# A minibinder for ribosomal protein uS10

The binder covers a stretch of exposed β-strands and neighbouring loops on small ribosomal subunit protein uS10 from Ciliophora, a surface that mixes hydrophobic and charged side chains.

Target sequence: MEDPAFEKGKGKGVESESKPQKIRFTLTSTKLQVLENMTSKLISSAKKENLKTYGPVRLPTKILRITVRKSPCGNGTSTFDRLEMRIHKRVVTLICPTDFIKKVTDFNIDPGVEVELHFTDF

The starting design is a 93-residue minibinder that meets this surface mainly through strand 1 and helices 1 and 3.

Starting sequence: DDDPDVEVPVEASPLVAEAQATMKRMLRLHDQLIEARYNGDRRAVRRARRLHRRNARRLRRLMRRFARQGPQYARIIRGMRIKLRTLRRFFNQ

Modelled complex:
Amino acid sequence: MEDPAFEKGKGKGVESESKPQKIRFTLTSTKLQVLENMTSKLISSAKKENLKTYGPVRLPTKILRITVRKSPCGNGTSTFDRLEMRIHKRVVTLICPTDFIKKVTDFNIDPGVEVELHFTDF
Amino acid sequence: DDDPDVEVPVEASPLVAEAQATMKRMLRLHDQLIEARYNGDRRAVRRARRLHRRNARRLRRLMRRFARQGPQYARIIRGMRIKLRTLRRFFNQ
């Protein structure tokens, strides 16, 4: 049985022909369950390709609210009509060789989800 | 920071109430569009997009009308425009 003397060769095996990139996926939706499903699909797909994944990071929900005072109905009682829209946002980051970018981004975006991609150097 | 909360400090005109109702219908249409796309119901998708566009035009007309009633409505108009822009982003996908 050989001792682990060959473990020092790590510097050679890491230099691949394609440079890895950090890809930041920002997923936004008005429906929380849809966003959670899409985020899970993205992470599962990345793990099947044996890519390093970070997240999901749950950003604070943005609440867009309009409150309108309704007319009192004869008795002087004030009521309010509230309209609320919630914007949920998740961030998933993965490390991907440039050759894999098309494969990773070739999944269907679920309805009601907006996806932004940011590429950064590793 | 986006304008997350908008209050109307005075009793709103009937036009503002109707505009709020129109926006609520657009939110329901947004939910219906998402469900229709998940179910693969292309006819329902086309209907929801058509109705959403119709309501968006109605909402813009209503906002122009109550904007002429006075400057006290400027904040609610901005808030409604932000919500319209946000919904449009998801409907155009």

All structures and outcomes described here come from computation, and none from experiment. Each step edits the parent sequence, meaning the best binder design so far, and is judged against it.

## The rim and centre of the interface

Problem 1. Binder R89, in helix 3, rests against target E114 in a salt bridge. What follows from R to E at position 89?

Solution. Predicted affinity falls, and R89 stays. The variant cannot be placed reliably on the target, but repulsion between the glutamates is a plausible cause.

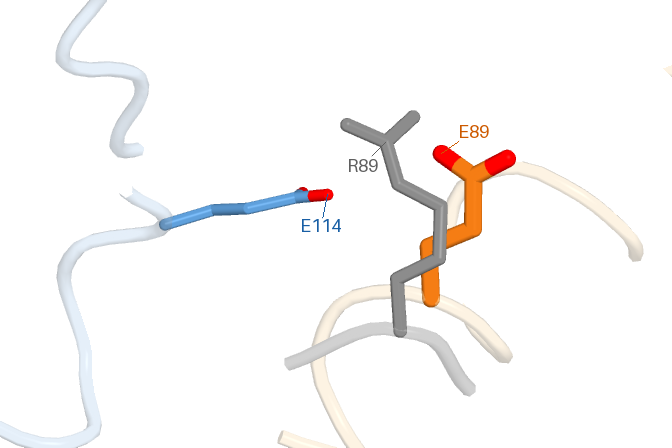
R to E at position 89 beside target E114, with the old side chain gray, the new one orange and target residues blue. Throughout, dashed lines are the polar contacts of just the one model drawn; the description keeps to bonds found in a majority of the models.

Problem 2. In strand 1, binder V6 touches target I66 and pairs its backbone with target T67. How does V to L at position 6 fare?

Solution. The edit is predicted to impair binding and is dropped. No dependable bound structure emerges. Valine, being β-branched, may support the strand better than leucine.

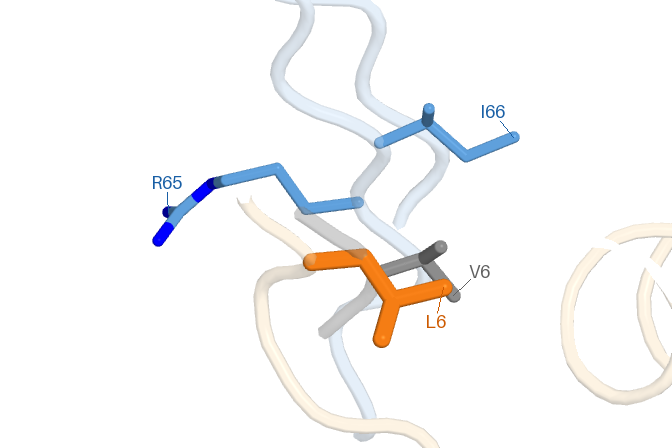
V to L at position 6, with target R65 and I66.

Problem 3. Binder K83, in helix 3, lies across target L64, R65, I66 and M85. What does K to F at position 83 do?

Solution. Predicted affinity rises sharply, and F83 enters the parent sequence. The ring settles against target L64 and M85. This largely hydrophobic patch probably suits a ring better than a positive charge, especially beside target R65.

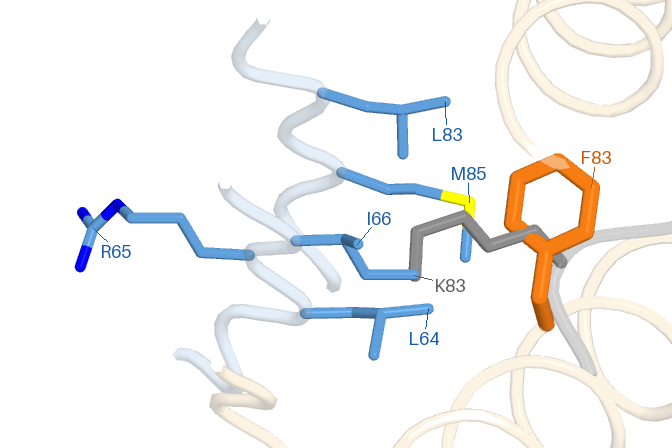
K to F at position 83, with target L64, R65, I66, L83 and M85.

Problem 4. Binder R37, in helix 1, leans on target P111. What comes of R to I at position 37?

Solution. The variant is expected to be a weaker binder, so R37 remains. Isoleucine still reaches the proline, but binder L27 and H30 lose their packing against target M85 and T30, respectively, suggesting a less snugly seated helix.

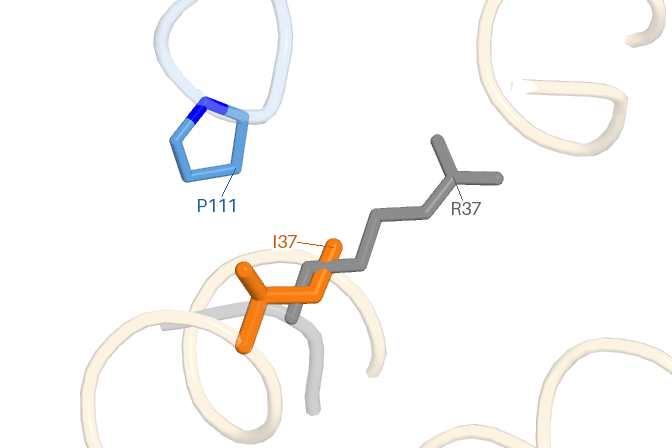
R to I at position 37, with target P111.

Problem 5. Binder T86, in helix 3, sits against target M85 and I87. What is the effect of T to V at position 86?

Solution. The edit is predicted to improve binding and is carried forward. Valine keeps the same partners, while binder D3 gains contact with target I87, and binder D5 with target K62. Exchanging a hydroxyl for a methyl likely suits the nonpolar surroundings.

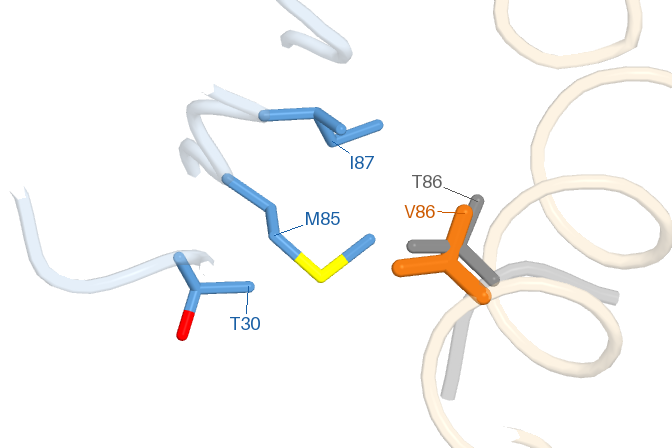
T to V at position 86, with target T30, M85 and I87.

## The helices against the sheet and loops

Problem 6. Binder M23, in helix 1, nestles against target I66 and L83. What happens with M to F at position 23?

Solution. Predicted affinity falls steeply, and M23 stays. The ring meets the same residues, but contacts vanish elsewhere, including binder V10 with target V68 and the hydrogen bond from binder Q20 to target D81. Its rigid bulk may push the surfaces apart.

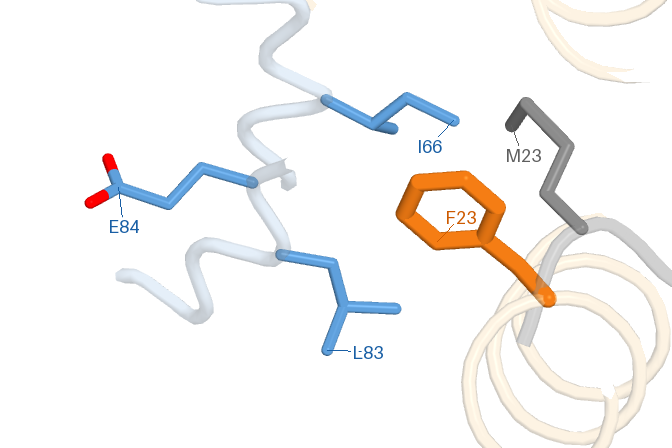
M to F at position 23, with target I66, L83 and E84.

Problem 7. Binder F90, in helix 3, is surrounded by target T28, S29, T30, G112, V113 and E114. How does F to N at position 90 compare?

Solution. A much weaker binder is expected, and the edit is discarded. Of those partners, asparagine retains only G112. Although much of this site is polar, it seems to need a broad ring to cover it.

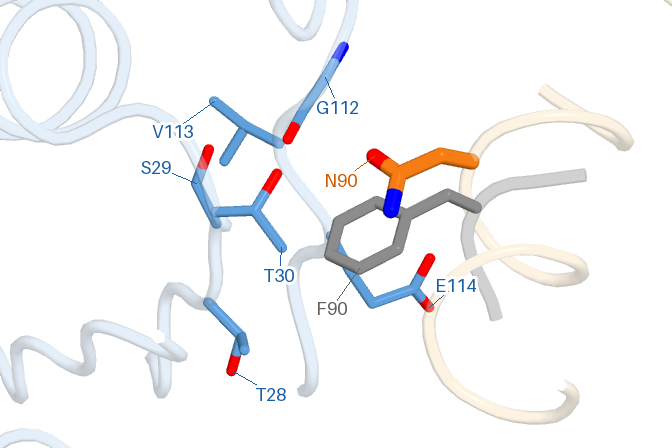
F to N at position 90, with target T28 to T30 and G112 to E114.

Problem 8. Binder D1, in a loop, has no lasting target contact, while binder I34, in helix 1, touches target K31, P111 and G112. What follows from D to R at position 1 together with I to Y at position 34?

Solution. The pair is predicted to impair binding severely, and neither is kept. R1 finds no steady partner, while Y34 adds target V34 to the old contacts. Tyrosine may be too bulky here, although this step cannot separate the two edits.

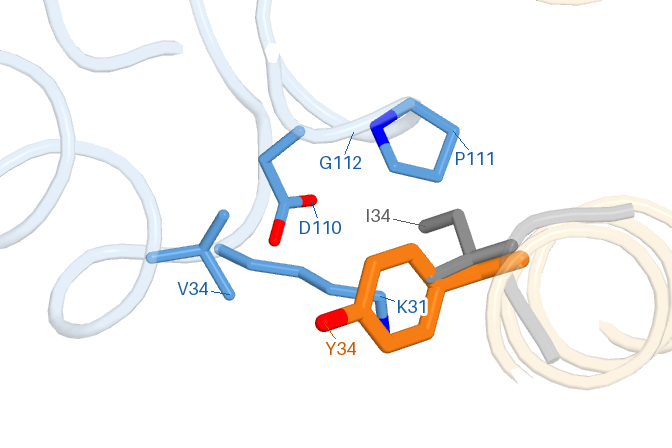
I to Y at position 34, with target K31, V34, D110, P111 and G112.

Problem 9. Binder L27, in helix 1, presses on target L83 and M85. What does L to N at position 27 do?

Solution. There is a large fall in predicted affinity, so L27 remains. Asparagine only grazes target L83, E84 and M85, and its polar amide probably cannot replace leucine's hydrophobic packing.

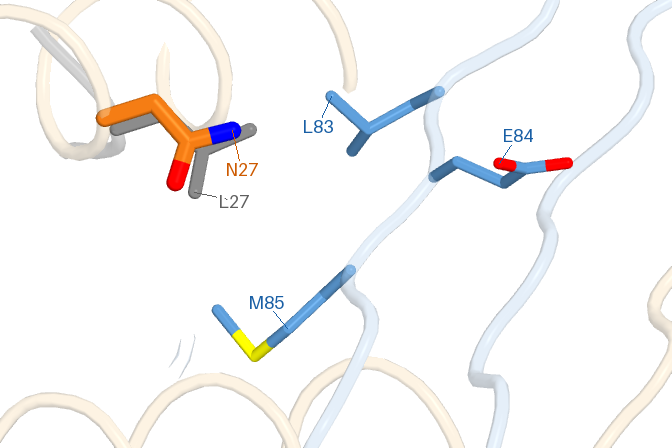
L to N at position 27, with target L83, E84 and M85.

## Along helix 1 and the N-terminal segment

Problem 10. Binder P9, in strand 1, skims target T67, and binder Q20, in helix 1, hydrogen-bonds to the backbone of target D81. What comes of P to K at position 9 with Q to V at position 20?

Solution. Predicted affinity rises, and both edits join the parent sequence. K9 still only skims target T67, and V20 brushes target I66, V68, D81 and L83, so the contacts do not explain the gain. Removing proline may steady the strand, or valine may suit its mostly nonpolar neighbours, but neither edit is tested alone.

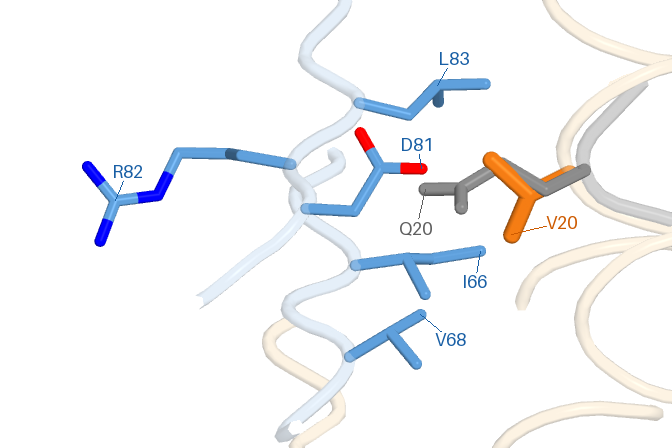
Q to V at position 20, with target I66, V68, D81, R82 and L83.

Problem 11. Binder M23 still contacts target I66 and L83 from helix 1. How does M to L at position 23 fare?

Solution. This variant is expected to bind more weakly and is set aside. Leucine keeps target L83 but loses target I66. Taken with the phenylalanine result, this suggests that the site favors methionine's slender, flexible reach.

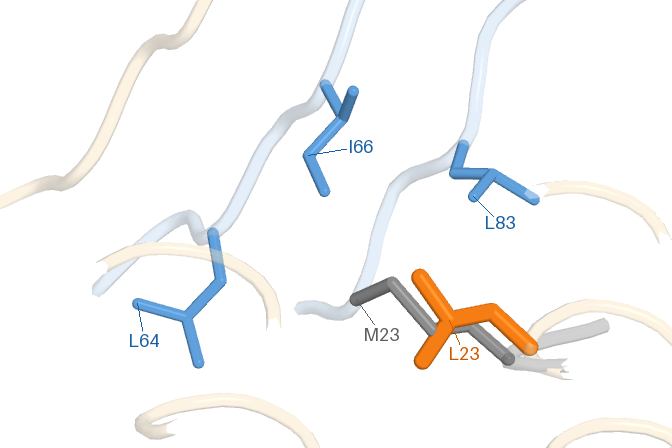
M to L at position 23, with target L64, I66 and L83.

Problem 12. Binder D3, in a loop, touches target I87 and forms a salt bridge with target K89. Binder Y38, in helix 1, rests on target P111. What happens with D to A at position 3 and Y to R at position 38?

Solution. Predicted affinity is about the same, and the parent sequence stands. A3 has no stable contact, and R38 just brushes target V34 and P111. The lost interactions appear dispensable, unless the edits offset each other.

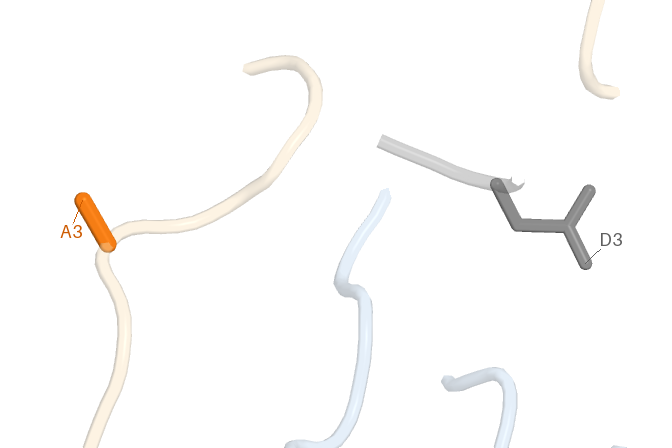
D to A at position 3, with the old binder laid onto the new pose and no target residue near enough to draw.

## The paired strands and their neighbours

Problem 13. In strand 1, binder K9 grazes target T67, while binder V10 touches target V68 and pairs its backbone with target T67 and R69. What follows from K to D at position 9 with V to I at position 10?

Solution. Predicted binding holds level, and neither edit is adopted. I10 preserves valine's contacts. D9 forms a salt bridge with target R69 as binder E11 loses its own, so one bridge may simply replace another.

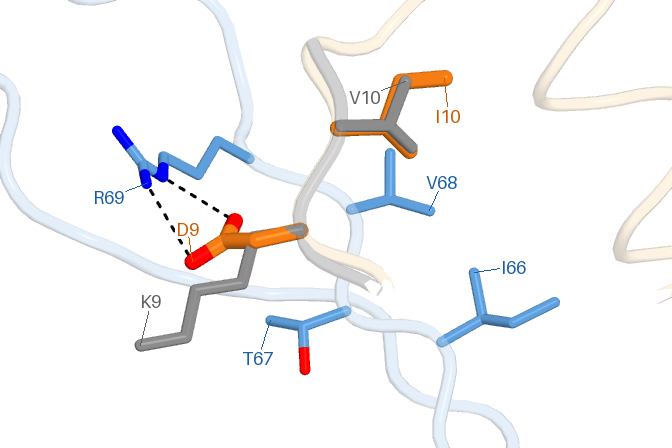
K to D at position 9 and V to I at position 10, with target I66 to R69.

Problem 14. Binder E11, in strand 1, makes a salt bridge with target R69. What does E to Q at position 11 do?

Solution. The variant is expected to bind about as well, and E11 stays. Glutamine hydrogen-bonds to the backbone of target R69, which may compensate for the lost charge pair.

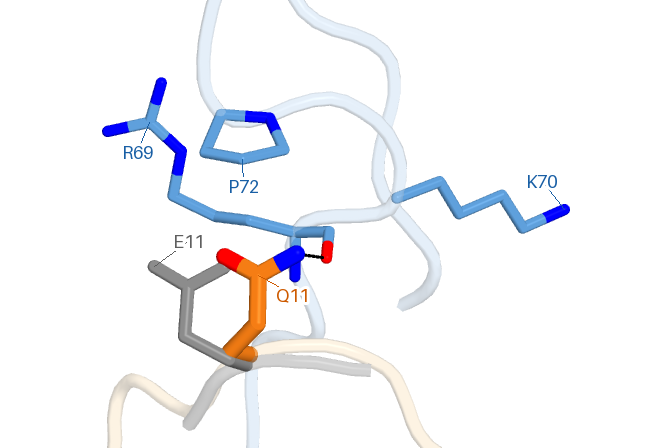
E to Q at position 11, with target R69, K70 and P72.

Problem 15. Binder F83, in helix 3, lies against target M85. How does F to H at position 83 compare?

Solution. Predicted affinity hardly moves, so F83 is retained. Histidine contacts target L64 instead. Either flat ring seems to serve where the charged, flexible lysine does poorly.

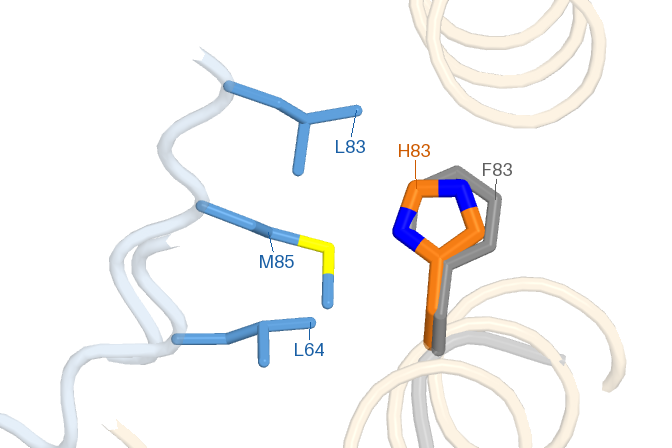
F to H at position 83, with target L64, L83 and M85.

Problem 16. Binder E7, in strand 1, makes only glancing contact with target R65. What comes of E to L at position 7?

Solution. Little change in binding is predicted, and the edit is not kept. Leucine lies against target R65, while binder D3 and D5 lose contacts. Gains and losses may cancel.

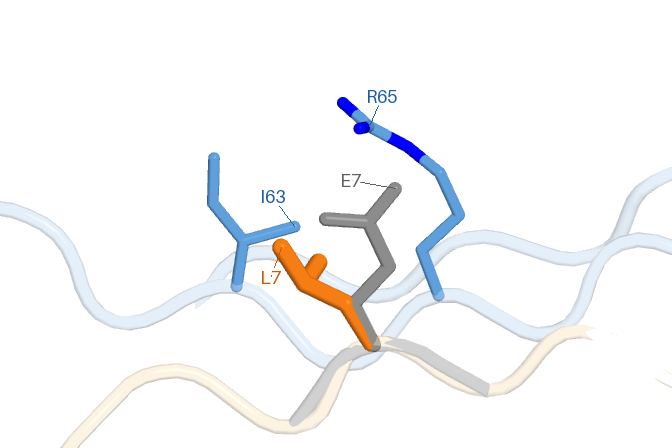
E to L at position 7, with target I63 and R65.

## The whole interface

The best design comes from step 10 and is expected to be a much stronger binder than the start. It carries P to K at position 9, Q to V at position 20, K to F at position 83 and T to V at position 86.

Final sequence: DDDPDVEVKVEASPLVAEAVATMKRMLRLHDQLIEARYNGDRRAVRRARRLHRRNARRLRRLMRRFARQGPQYARIIRGMRIFLRVLRRFFNQ

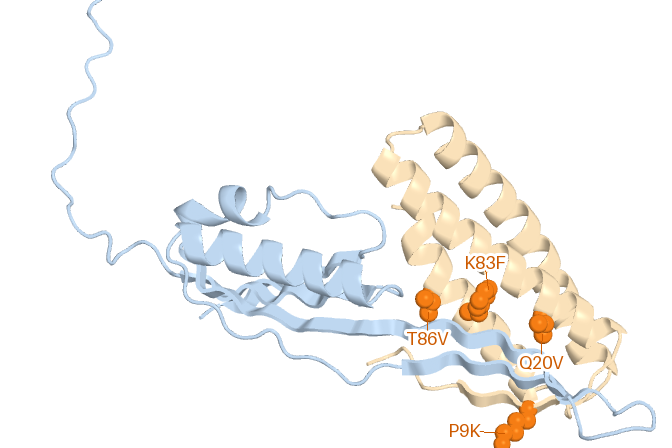
The final complex, with the target pale blue, the binder pale orange and side chains that differ from the start as orange spheres.

The predictions favor a binder that pairs a strand with target I63 through R69 and covers the hydrophobic face formed by target L64, I66, L83, M85 and I87. On the binder, they favor flexible methionine at 23, leucine at 27, a ring at 83 and a small nonpolar side chain at 86. Near the target's loops, they favor phenylalanine at binder position 90, arginine at 37 and 89 and, less certainly, isoleucine at 34.

The binder's strand prefers valine to leucine at 6 but tolerates the edits tried at 7, 9, 10 and 11. The choices predicted to be worth avoiding are asparagine at 27 or 90, lysine at 83, a bulky or branched side chain at 23, and a negative charge facing target E114.